User: The target is a polymer-forming cytoskeletal protein from Paenibacillaceae.

Target sequence: MNTIIINGQRITVSGNNVSIVGNCVMVDGQTVTSGLSGTVHVQFEGDLSSLRTDGNVTVHGNVHGNVDAGGSVTCEQVGQNVDAGGSVACNDVQGNVDAGGSVRCGNIQGNIDAGGSIRHQ

Starting antibody Fv, numbered sequentially along each chain: VH: QVQLVQSGAEVKKPGSSVKVSCKASGGSFSKHLYGWVRQAPGQGLEWMGVIFPIFGITDYPQRFQGRVTITADESTATAYMELRSLRSDDTAVYYCAREDEPRDNAIYFDYWGQGTLVTVSS VL: DIQMTQSPSSLSASVGDRVTITCRASDMKKHNLNWYQHKPGEAPKLLIYSASSLQTGVPSRFSGSGSGTDFTLTINNLQPEDFATYYCQQHYQFTLSFGGGTKVEIK

Structure prediction before any mutation:
């Protein structure tokens, strides 16, 4: 069992794949909280395996798989791809970054496709 | 078994600082939330702050945010509380405390250290 | 900082009595609330967590109720070992506070 913090709420979970649909957060397919609005802030005890959301998300930590968001993404390190409908602000990304808005990251190993400005190392 | 062992009693002068240690046993140090609580003579329990080491989260009552710092050292499984600019009304027994495994996402303290008496006198 | 108003500040009671202690939060948020027993020379002991859940090893004569801003600790059939000071403790996210305490004394 691991700890996840969603918008300041501490929750004990057994998985590490996060999905956010509408106002509900699921971890490994199990609903863990609901009634959220605006940008969802996620902290996890360790690295997430994946993150999928239809909205905006800020992850205070790493995701070693993919990040797929309908809105904007803020995250630390990402081990695979980042696909966002809005802007992307991350540290290093090992895969591709596809953003509808701007990209501000550290080192990106793959390709970058942005609808706005690009700033990276 | 979880045990919290605190540093020994201290006598301090006004204006100085004190740093109380709390060594935890029982493993998984950084995965648990630790709190500091004091009790002055004839007074109730007073929350001083919390630390959640694995997330780097700290929080303090507003009346202490300029004077208190809570830290943790995972390599020694030890939490610390430093109170600066000591005054005579800071004389109290200072407790560290730890939760058990989280239940229903509430924050409460199951394990308490033995307490550390800090006396501030001129 | 959230104030928890705990009432009464003290009470006198006899063995076998039923006593009731209340806590009220100063704001409108939904708080988690816990209850502790504290005896001189000992560390505080958790009695009730999440308003009404009884901690393991605590006698069933202790009970908690309430939600939102108003909470109650009840001790039925008061025993000699129950003479102590009782504290409520709230949290909201990672911010905590204690009530002022209620000293339960022998009559």
């Amino acid at each position: 069992m691991n700890t996840i913090i969603i918008n300041g709420q501490r929750i004990t979970v057994s998985g590490n794949n996060v999905s956010i649909v509408g106002n509900c957060v699921m971890v490994d397919g199990q609903t863990v909280t609901s009634g959220l609005s605006g940008t969802v802030h996620v902290q996890f005890e360790g690295d997430l395996s994946s993150l999928r959301t239809d909205g905006n998300v800020t992850v205070h930590g790493n995701v070693h798989g993919n990040v797929d968001a309908g809105g904007s993404v803020t995250c630390e390190q990402v081990g695979q791809n980042v696909d966002a409908g809005g802007s992307v602000a991350c540290n290093d990304v090992q895969g591709n970054v596809d953003a509808g808005g701007s990209v501000r990251c550290g080192n990106i190993q793959g390709n970058i496709d942005a609808g706005g400005s690009i700033r990276h190392q | 078994q979880v045990q919290l062992v605190q540093s020994g009693a201290e006598v301090k002068k006004p204006g100085s600082s004190v740093k109380v240690s709390c060594k935890a046993s029982g493993g998984s140090f950084s995965k648990h939330l630790y709190g500091w609580v004091r009790q002055a003579p004839g007074q109730g329990l007073e929350w001083m702050g919390v630390i959640f080491p694995i997330f780097g989260i700290t929080d303090y009552p507003q009346r202490f945010q300029g004077r208190v710092t809570i830290t943790a050292d995972e390599s020694t499984a030890t939490a610390y509380m430093e109170l600066r600019s000591l005054r005579s009304d800071d004389t109290a027994v200072y407790y560290c405390a730890r939760e058990d495994e989280p239940r229903d996402n509430a924050i409460y303290f199951d394990y308490w250290g033995q307490g550390t008496l800090v006396t501030v006198s001129s | 900082d959230i104030q928890m108003t705990q009432s009464p500040s003290s009470l006198s009671a006899s063995v076998g009595d039923r006593v009731t202690i209340t806590c009220r939060a100063s704001d409108m948020k939904k708080h988690n609330l816990n209850w502790y027993q504290h005896k001189p020379g000992e560390a505080p002991k958790l009695l009730i967590y999440s308003a009404s859940s009884l901690q393991t090893g605590v006698p069933s004569r202790f009970s908690g109720s309430g939600s939102g801003t108003d909470f109650t600790l009840t001790i039925n059939n008061l025993q000699p070992e129950d003479f102590a000071t009782y504290y409520c403790q709230q949290h909201y996210q990672f911010t905590l506070s204690f009530g002022g305490g209620t000293k339960v004394e022998i009559k």

All structures here are computed, and every binding outcome is a prediction drawn from them rather than a measurement.

Does VH Phe55→Ala favour or disfavour binding?

Advisor: It is predicted to disfavour binding. In the starting design, our baseline, this CDR-H2 ring rests against the target's Thr3, Ile5, Gln43, Phe44 and Glu45. The variant has no reliable pose, but a methyl group probably leaves much of that patch uncovered.

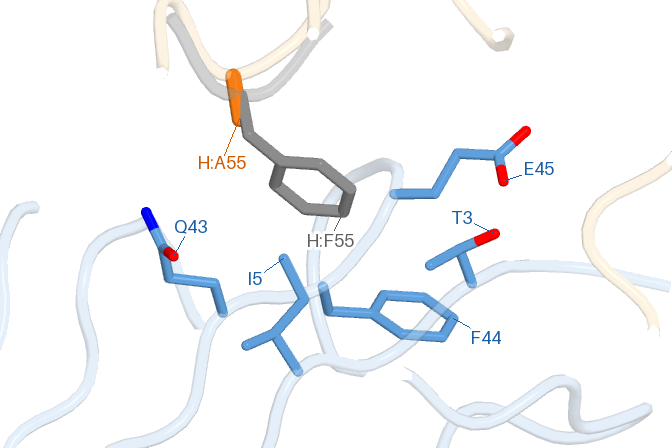
VH Phe55→Ala laid onto the baseline pose by target Thr3, Ile5, Gln43, Phe44 and Glu45, with the old side chain gray, the new orange and target residues blue. Dashes in these pictures mark polar contacts in a single prediction; the description keeps to bonds found in a majority of the models.

User: Is VH Phe55→Ile + Glu99→Ser + Pro102→Asn a gain-of-affinity combination?

Advisor: No, predicted affinity falls. Besides replacing the ring, it changes CDR-H3 residues that meet the target's Arg10: Glu99 through a salt bridge, Pro102 through close contact. Serine has no charge to pair with arginine, but the variant cannot be placed with confidence, and no single substitution can be blamed.

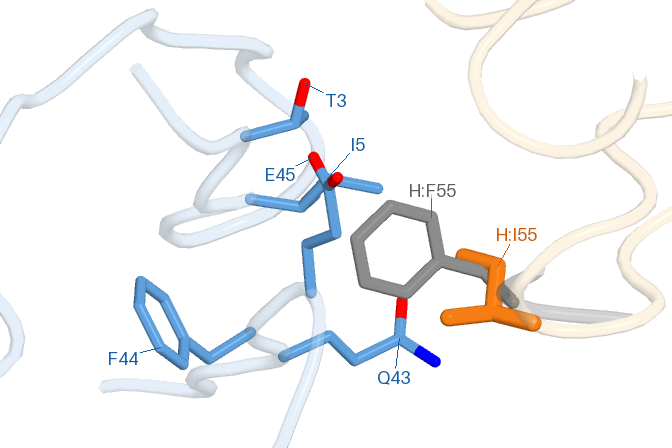
VH Phe55→Ile laid onto the baseline pose near target Thr3, Ile5, Gln43, Phe44 and Glu45.

User: Weaker or stronger with VH Phe52→Tyr?

Advisor: Much stronger, by prediction. Phe52 in CDR-H2 lies against the target's Thr3 and Arg10. Tyrosine gives up Thr3 but stays against Arg10 and also hydrogen-bonds to it. The added hydroxyl likely explains the gain, since arginine offers both a flat face for a ring and donors for an oxygen. This variant becomes the baseline.

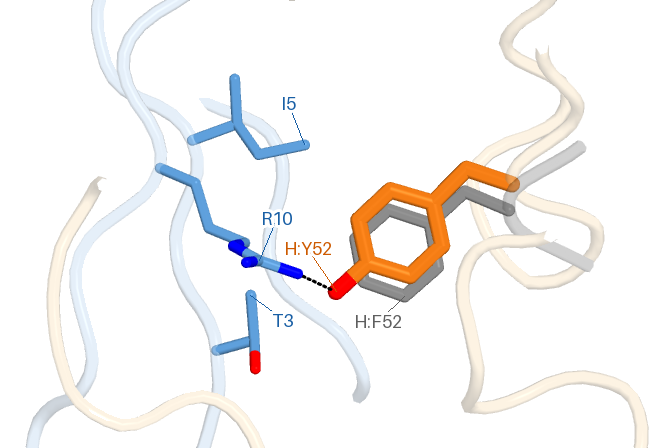
VH Phe52→Tyr with target Thr3, Ile5 and Arg10.

User: Can VH Glu99→Asp out-bind the baseline?

Advisor: No, it is predicted to fall far short. Glu99 forms a salt bridge with the target's Arg10, and aspartate keeps the charge on a side chain one carbon shorter. No dependable pose emerges, but the result suggests that reach matters as well as charge.

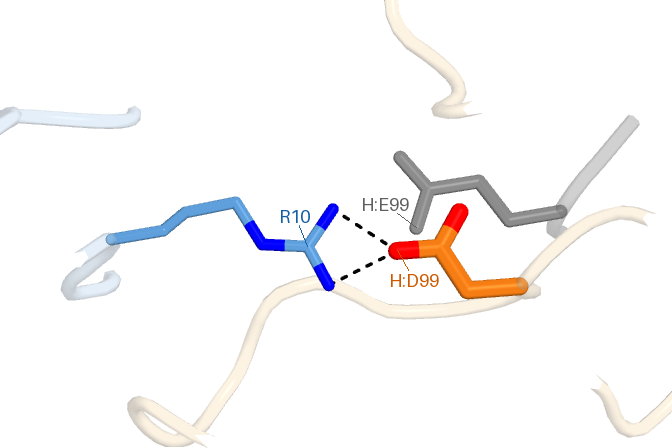
VH Glu99→Asp with target Arg10.

User: I'm thinking about VH Tyr52→Lys. Worth it?

Advisor: Probably not; binding is predicted to drop sharply, and the pose becomes uncertain. Tyr52 offers the target's Arg10 a ring and a hydrogen-bonding oxygen. Lysine has neither, and its positive charge would plausibly repel the arginine.

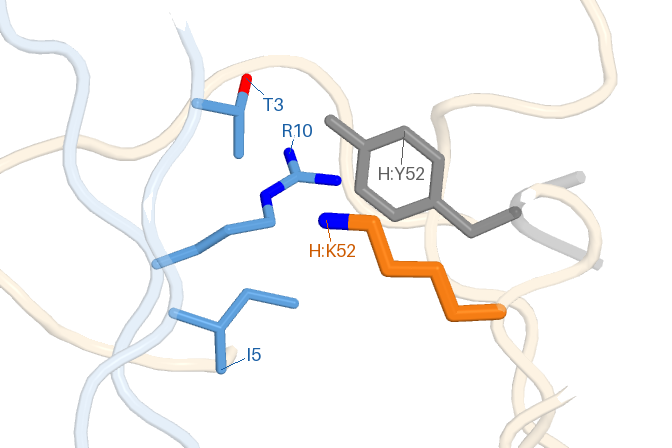
VH Tyr52→Lys with target Thr3, Ile5 and Arg10.

User: What does VH Asp110→Leu do for binding?

Advisor: It favours binding in the predictions. Neither residue at this CDR-H3 position makes steady contact with the target, so the contacts do not explain the gain. An indirect effect on loop shape is possible. Leu110 joins the baseline.

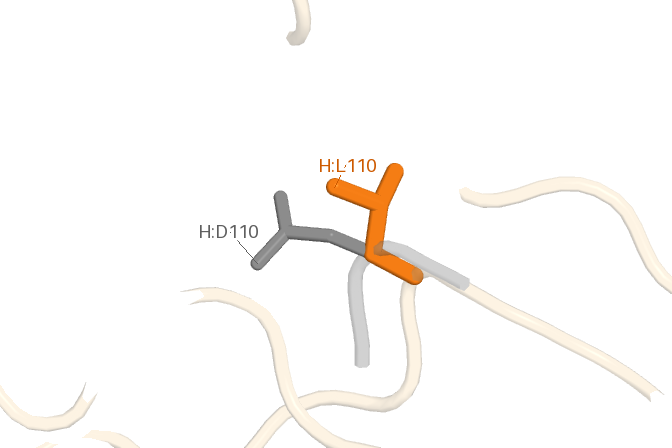
VH Asp110→Leu, with no target residue near enough to draw.

User: Does VH Lys31→Asp + Phe55→Tyr + Asp104→Thr raise affinity?

Advisor: No, it greatly reduces predicted affinity. In the baseline, Lys31 of CDR-H1 forms a salt bridge with the target's Glu45, Phe55 covers the adjoining patch, and Asp104 of CDR-H3 grazes the target's Arg10 and Thr12. An acid facing Glu45 is a plausible problem, but with simultaneous changes and no trustworthy pose, the cause remains open.

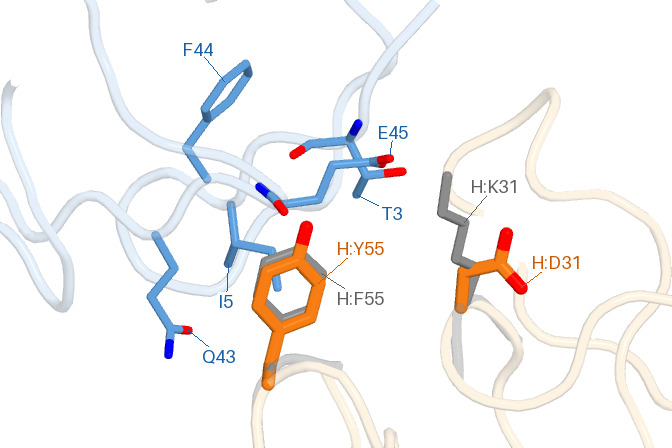
VH Phe55→Tyr and Lys31→Asp laid onto the baseline pose near target Thr3, Ile5, Gln43, Phe44 and Glu45.

User: Is the binder weaker or stronger with VH Leu33→Val + VH Arg103→Ser + VL His31→Asn?

Advisor: Stronger, as modelled. In CDR-H3, Arg103 only brushes the target's Thr12, whereas Ser103 hydrogen-bonds through its backbone to the target's Arg10. Neighbouring VH Asp104 also gains a hydrogen bond to Thr12. Val33 in CDR-H1 comes lightly against Arg10, where leucine has no steady contact, and VL position 31 stays off the target.

Removing a bulky positive side chain near Arg10 may let the loop settle, though no substitution can be credited alone. All three enter the baseline.

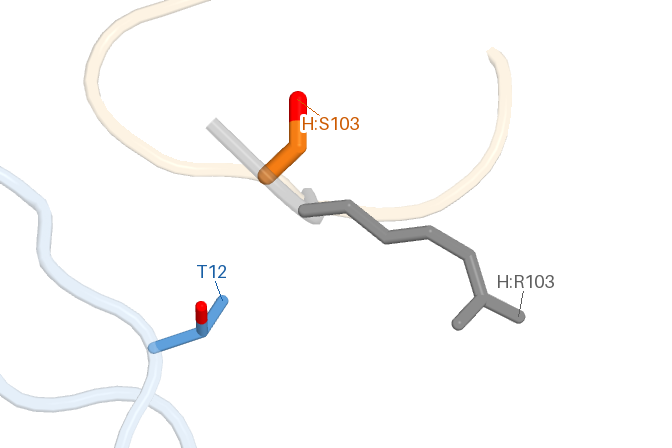
VH Arg103→Ser with target Thr12.

User: Can VH Asp104→Asn beat this baseline?

Advisor: No, the prediction is about a tie, so Asp104 stays. Both residues lie against the target's Ile11 and hydrogen-bond to Thr12, including its backbone. The position seems to use a short polar group without needing a negative charge.

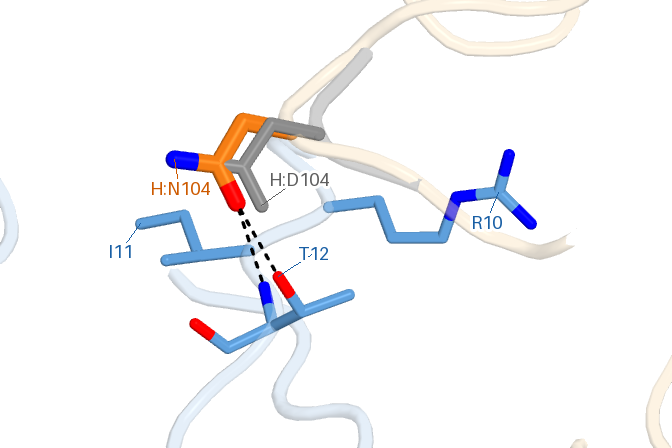
VH Asp104→Asn with target Arg10, Ile11 and Thr12.

User: Would VH Tyr52→Phe + VH Ala106→Glu + VL Leu96→Ile be worthwhile?

Advisor: Probably not; a fall in binding is predicted. Phe52 returns to touching the target's Thr3 and Arg10, without the hydrogen bond. Glu106 in CDR-H3 keeps alanine's backbone bond to Arg10, while VH Ser103 loses its own. VL position 96 has no steady contact either way. Losing the hydroxyl is the likeliest cause, given the earlier gain from Phe52→Tyr alone, but the other substitutions may contribute.

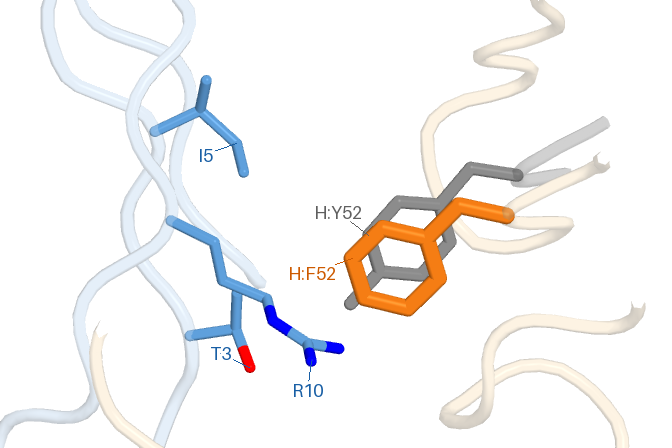
VH Tyr52→Phe with target Thr3, Ile5 and Arg10.

User: Does VH Lys31→Tyr help or hinder binding?

Advisor: It is predicted to hinder binding severely. Lysine lies along the target's Glu45 and forms a salt bridge with it, while tyrosine only skims that residue. The charge pair appears important, and a neutral ring is a poor replacement.

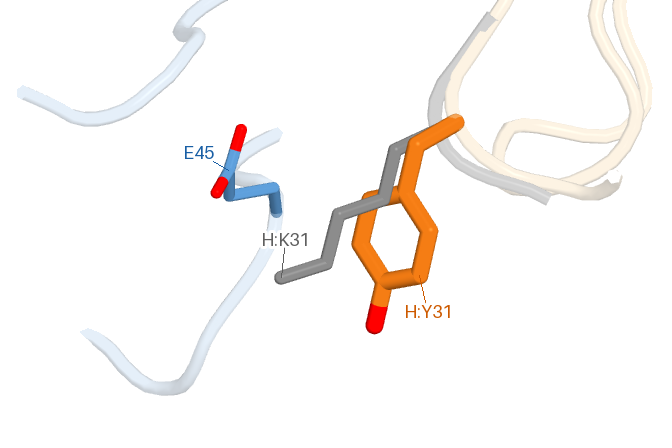
VH Lys31→Tyr with target Glu45.

User: Is VH Ser103→Ala a gain-of-affinity substitution?

Advisor: No, predicted affinity is essentially unchanged, and serine is kept. Alanine makes the same backbone hydrogen bond to the target's Arg10. That bond does not use the serine hydroxyl, which is presumably why either small residue serves.

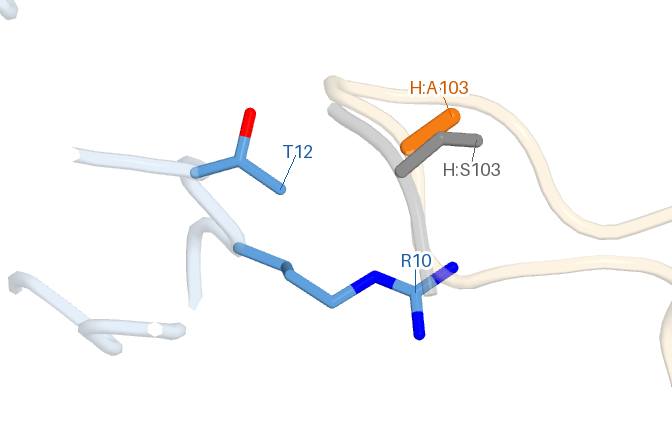
VH Ser103→Ala with target Arg10 and Thr12.

User: Weaker or stronger with VH Phe55→Tyr on its own?

Advisor: Neither; the two are predicted to bind about equally, so Phe55 remains. Tyrosine preserves the ring's contacts with the target's Ile5, Gln43, Phe44 and Glu45, and its own backbone still bonds to Gln43, as phenylalanine's does in this baseline. It adds hydrogen bonds to Thr3 and to the backbones of Thr3 and Glu45, which may merely repay the cost of taking a hydroxyl out of water.

This tolerance points toward Lys31→Asp or Asp104→Thr as the trouble in the earlier combination, although the baseline has since changed.

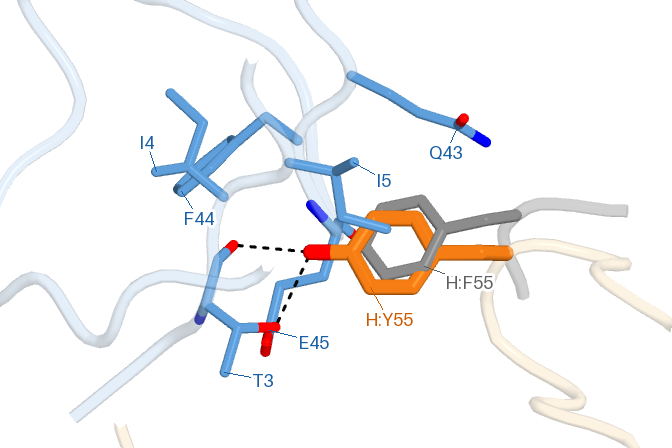
VH Phe55→Tyr with target Thr3, Ile4, Ile5, Gln43, Phe44 and Glu45.

User: Could VH Phe55→Pro out-bind the baseline?

Advisor: No, it is expected to bind far more weakly, and its pose is unresolved. Proline lacks the broad aromatic face that spans the patch around the target's Ile5 and Phe44. It also constrains the backbone, which could disturb the hydrogen bond to the target's Gln43.

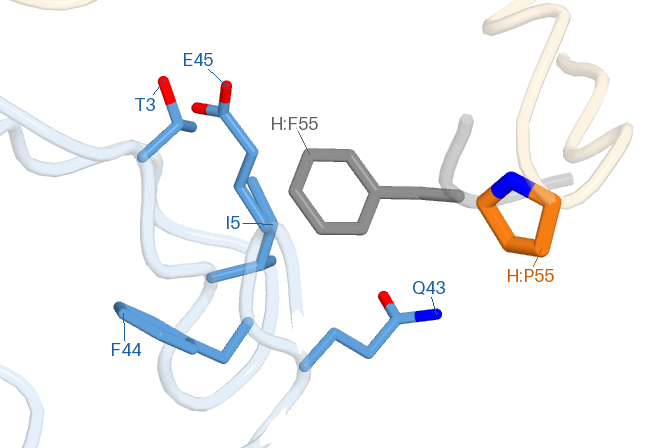
VH Phe55→Pro laid onto the baseline pose near target Thr3, Ile5, Gln43, Phe44 and Glu45.

User: How about VH Ala106→Pro? Worth it?

Advisor: Not for binding; little change is expected, and alanine stays. Ala106 bonds through its backbone to the target's Arg10, whereas proline makes no steady contact. VH Ser103 also loses its bond to Arg10, and VH Asp104 its contact with the target's Ile11. These losses do not account for a tie, which suggests that those contacts are dispensable or somehow offset.

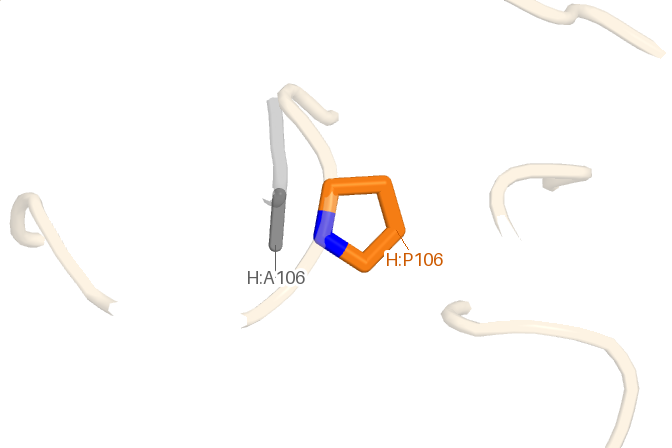
VH Ala106→Pro, with no target residue close enough to show.

User: Is VH Lys31→Asn + VH Asn105→Gln + VL Phe94→Met favourable or unfavourable for binding?

Advisor: Strongly unfavourable, according to the predictions. Asn31 loses the salt bridge and only grazes the target's Thr3 and Glu45. Gln105 in CDR-H3 gives up a faint contact with the target's Arg10, and Met94 in CDR-L3 loses phenylalanine's contact with the target's Ile5. The missing salt bridge fits the result for Lys31→Tyr, but the blame cannot be divided here.

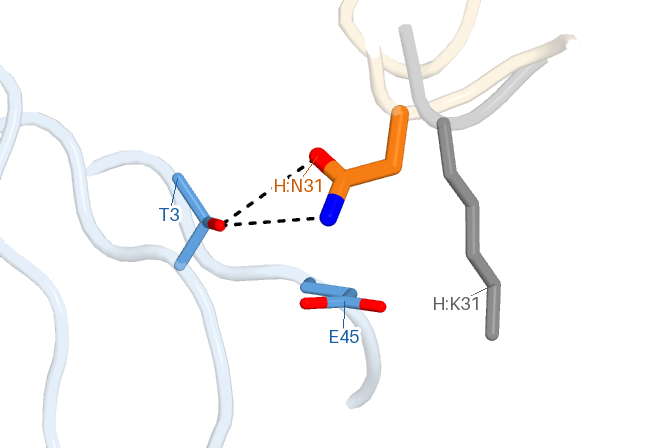
VH Lys31→Asn with target Thr3 and Glu45.

User: Does VH Ile54→Val improve affinity?

Advisor: No, computed affinity stays about level, so isoleucine is retained. Ile54 in CDR-H2 rests against the target's Glu45, and the shorter valine just reaches it. The closer contact seems to add little.

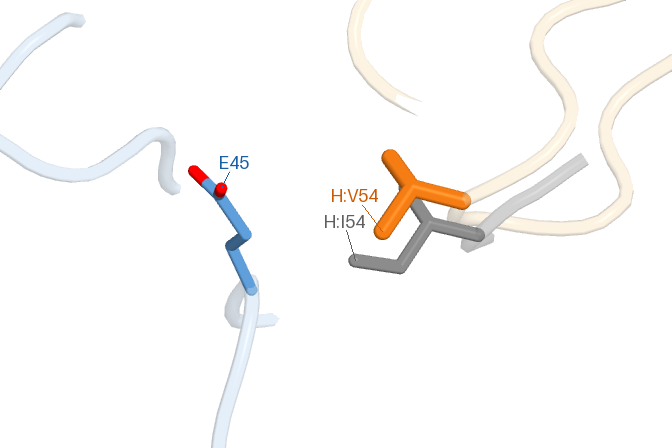
VH Ile54→Val with target Glu45.

User: Which design is best overall, and what does this target want from a binder?

Advisor: The best carries VH Leu33→Val + Phe52→Tyr + Arg103→Ser + Asp110→Leu, together with VL His31→Asn. It is predicted to bind far better than the starting design, with moderate confidence in the modelled interface.

Its sequence is: VH: QVQLVQSGAEVKKPGSSVKVSCKASGGSFSKHVYGWVRQAPGQGLEWMGVIYPIFGITDYPQRFQGRVTITADESTATAYMELRSLRSDDTAVYYCAREDEPSDNAIYFLYWGQGTLVTVSS VL: DIQMTQSPSSLSASVGDRVTITCRASDMKKNNLNWYQHKPGEAPKLLIYSASSLQTGVPSRFSGSGSGTDFTLTINNLQPEDFATYYCQQHYQFTLSFGGGTKVEIK

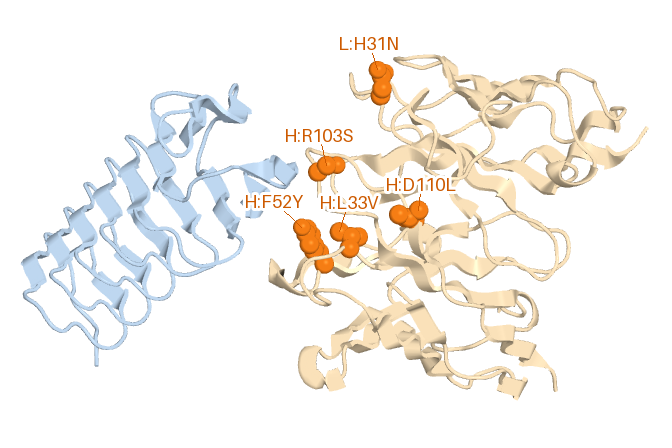
The whole final complex, with the target pale blue, the binder pale orange and side chains that differ from the start as orange spheres.

The predictions favour a binder that engages the target's Arg10 with both a tyrosine at VH 52, for its ring and hydroxyl, and a glutamate at VH 99, for its charge and reach. At the target's Glu45 they favour the positive charge of VH Lys31, and across the patch around Ile5 and Phe44 an aromatic ring at VH 55, either phenylalanine or tyrosine.

Elsewhere there is latitude: serine or alanine at VH 103, aspartate or asparagine at VH 104, isoleucine or valine at VH 54, and alanine or proline at VH 106. Leucine is preferred over aspartate at VH 110, for reasons the contacts leave unexplained. VL Gln93 meets the target's Asn7 and Gly8, and VL Phe94 its Ile5, though neither is tested alone.

The predictions argue against shortening VH Glu99, putting lysine at VH 52 beside the target's arginine, removing the positive charge at VH 31, or giving up the aromatic ring at VH 55.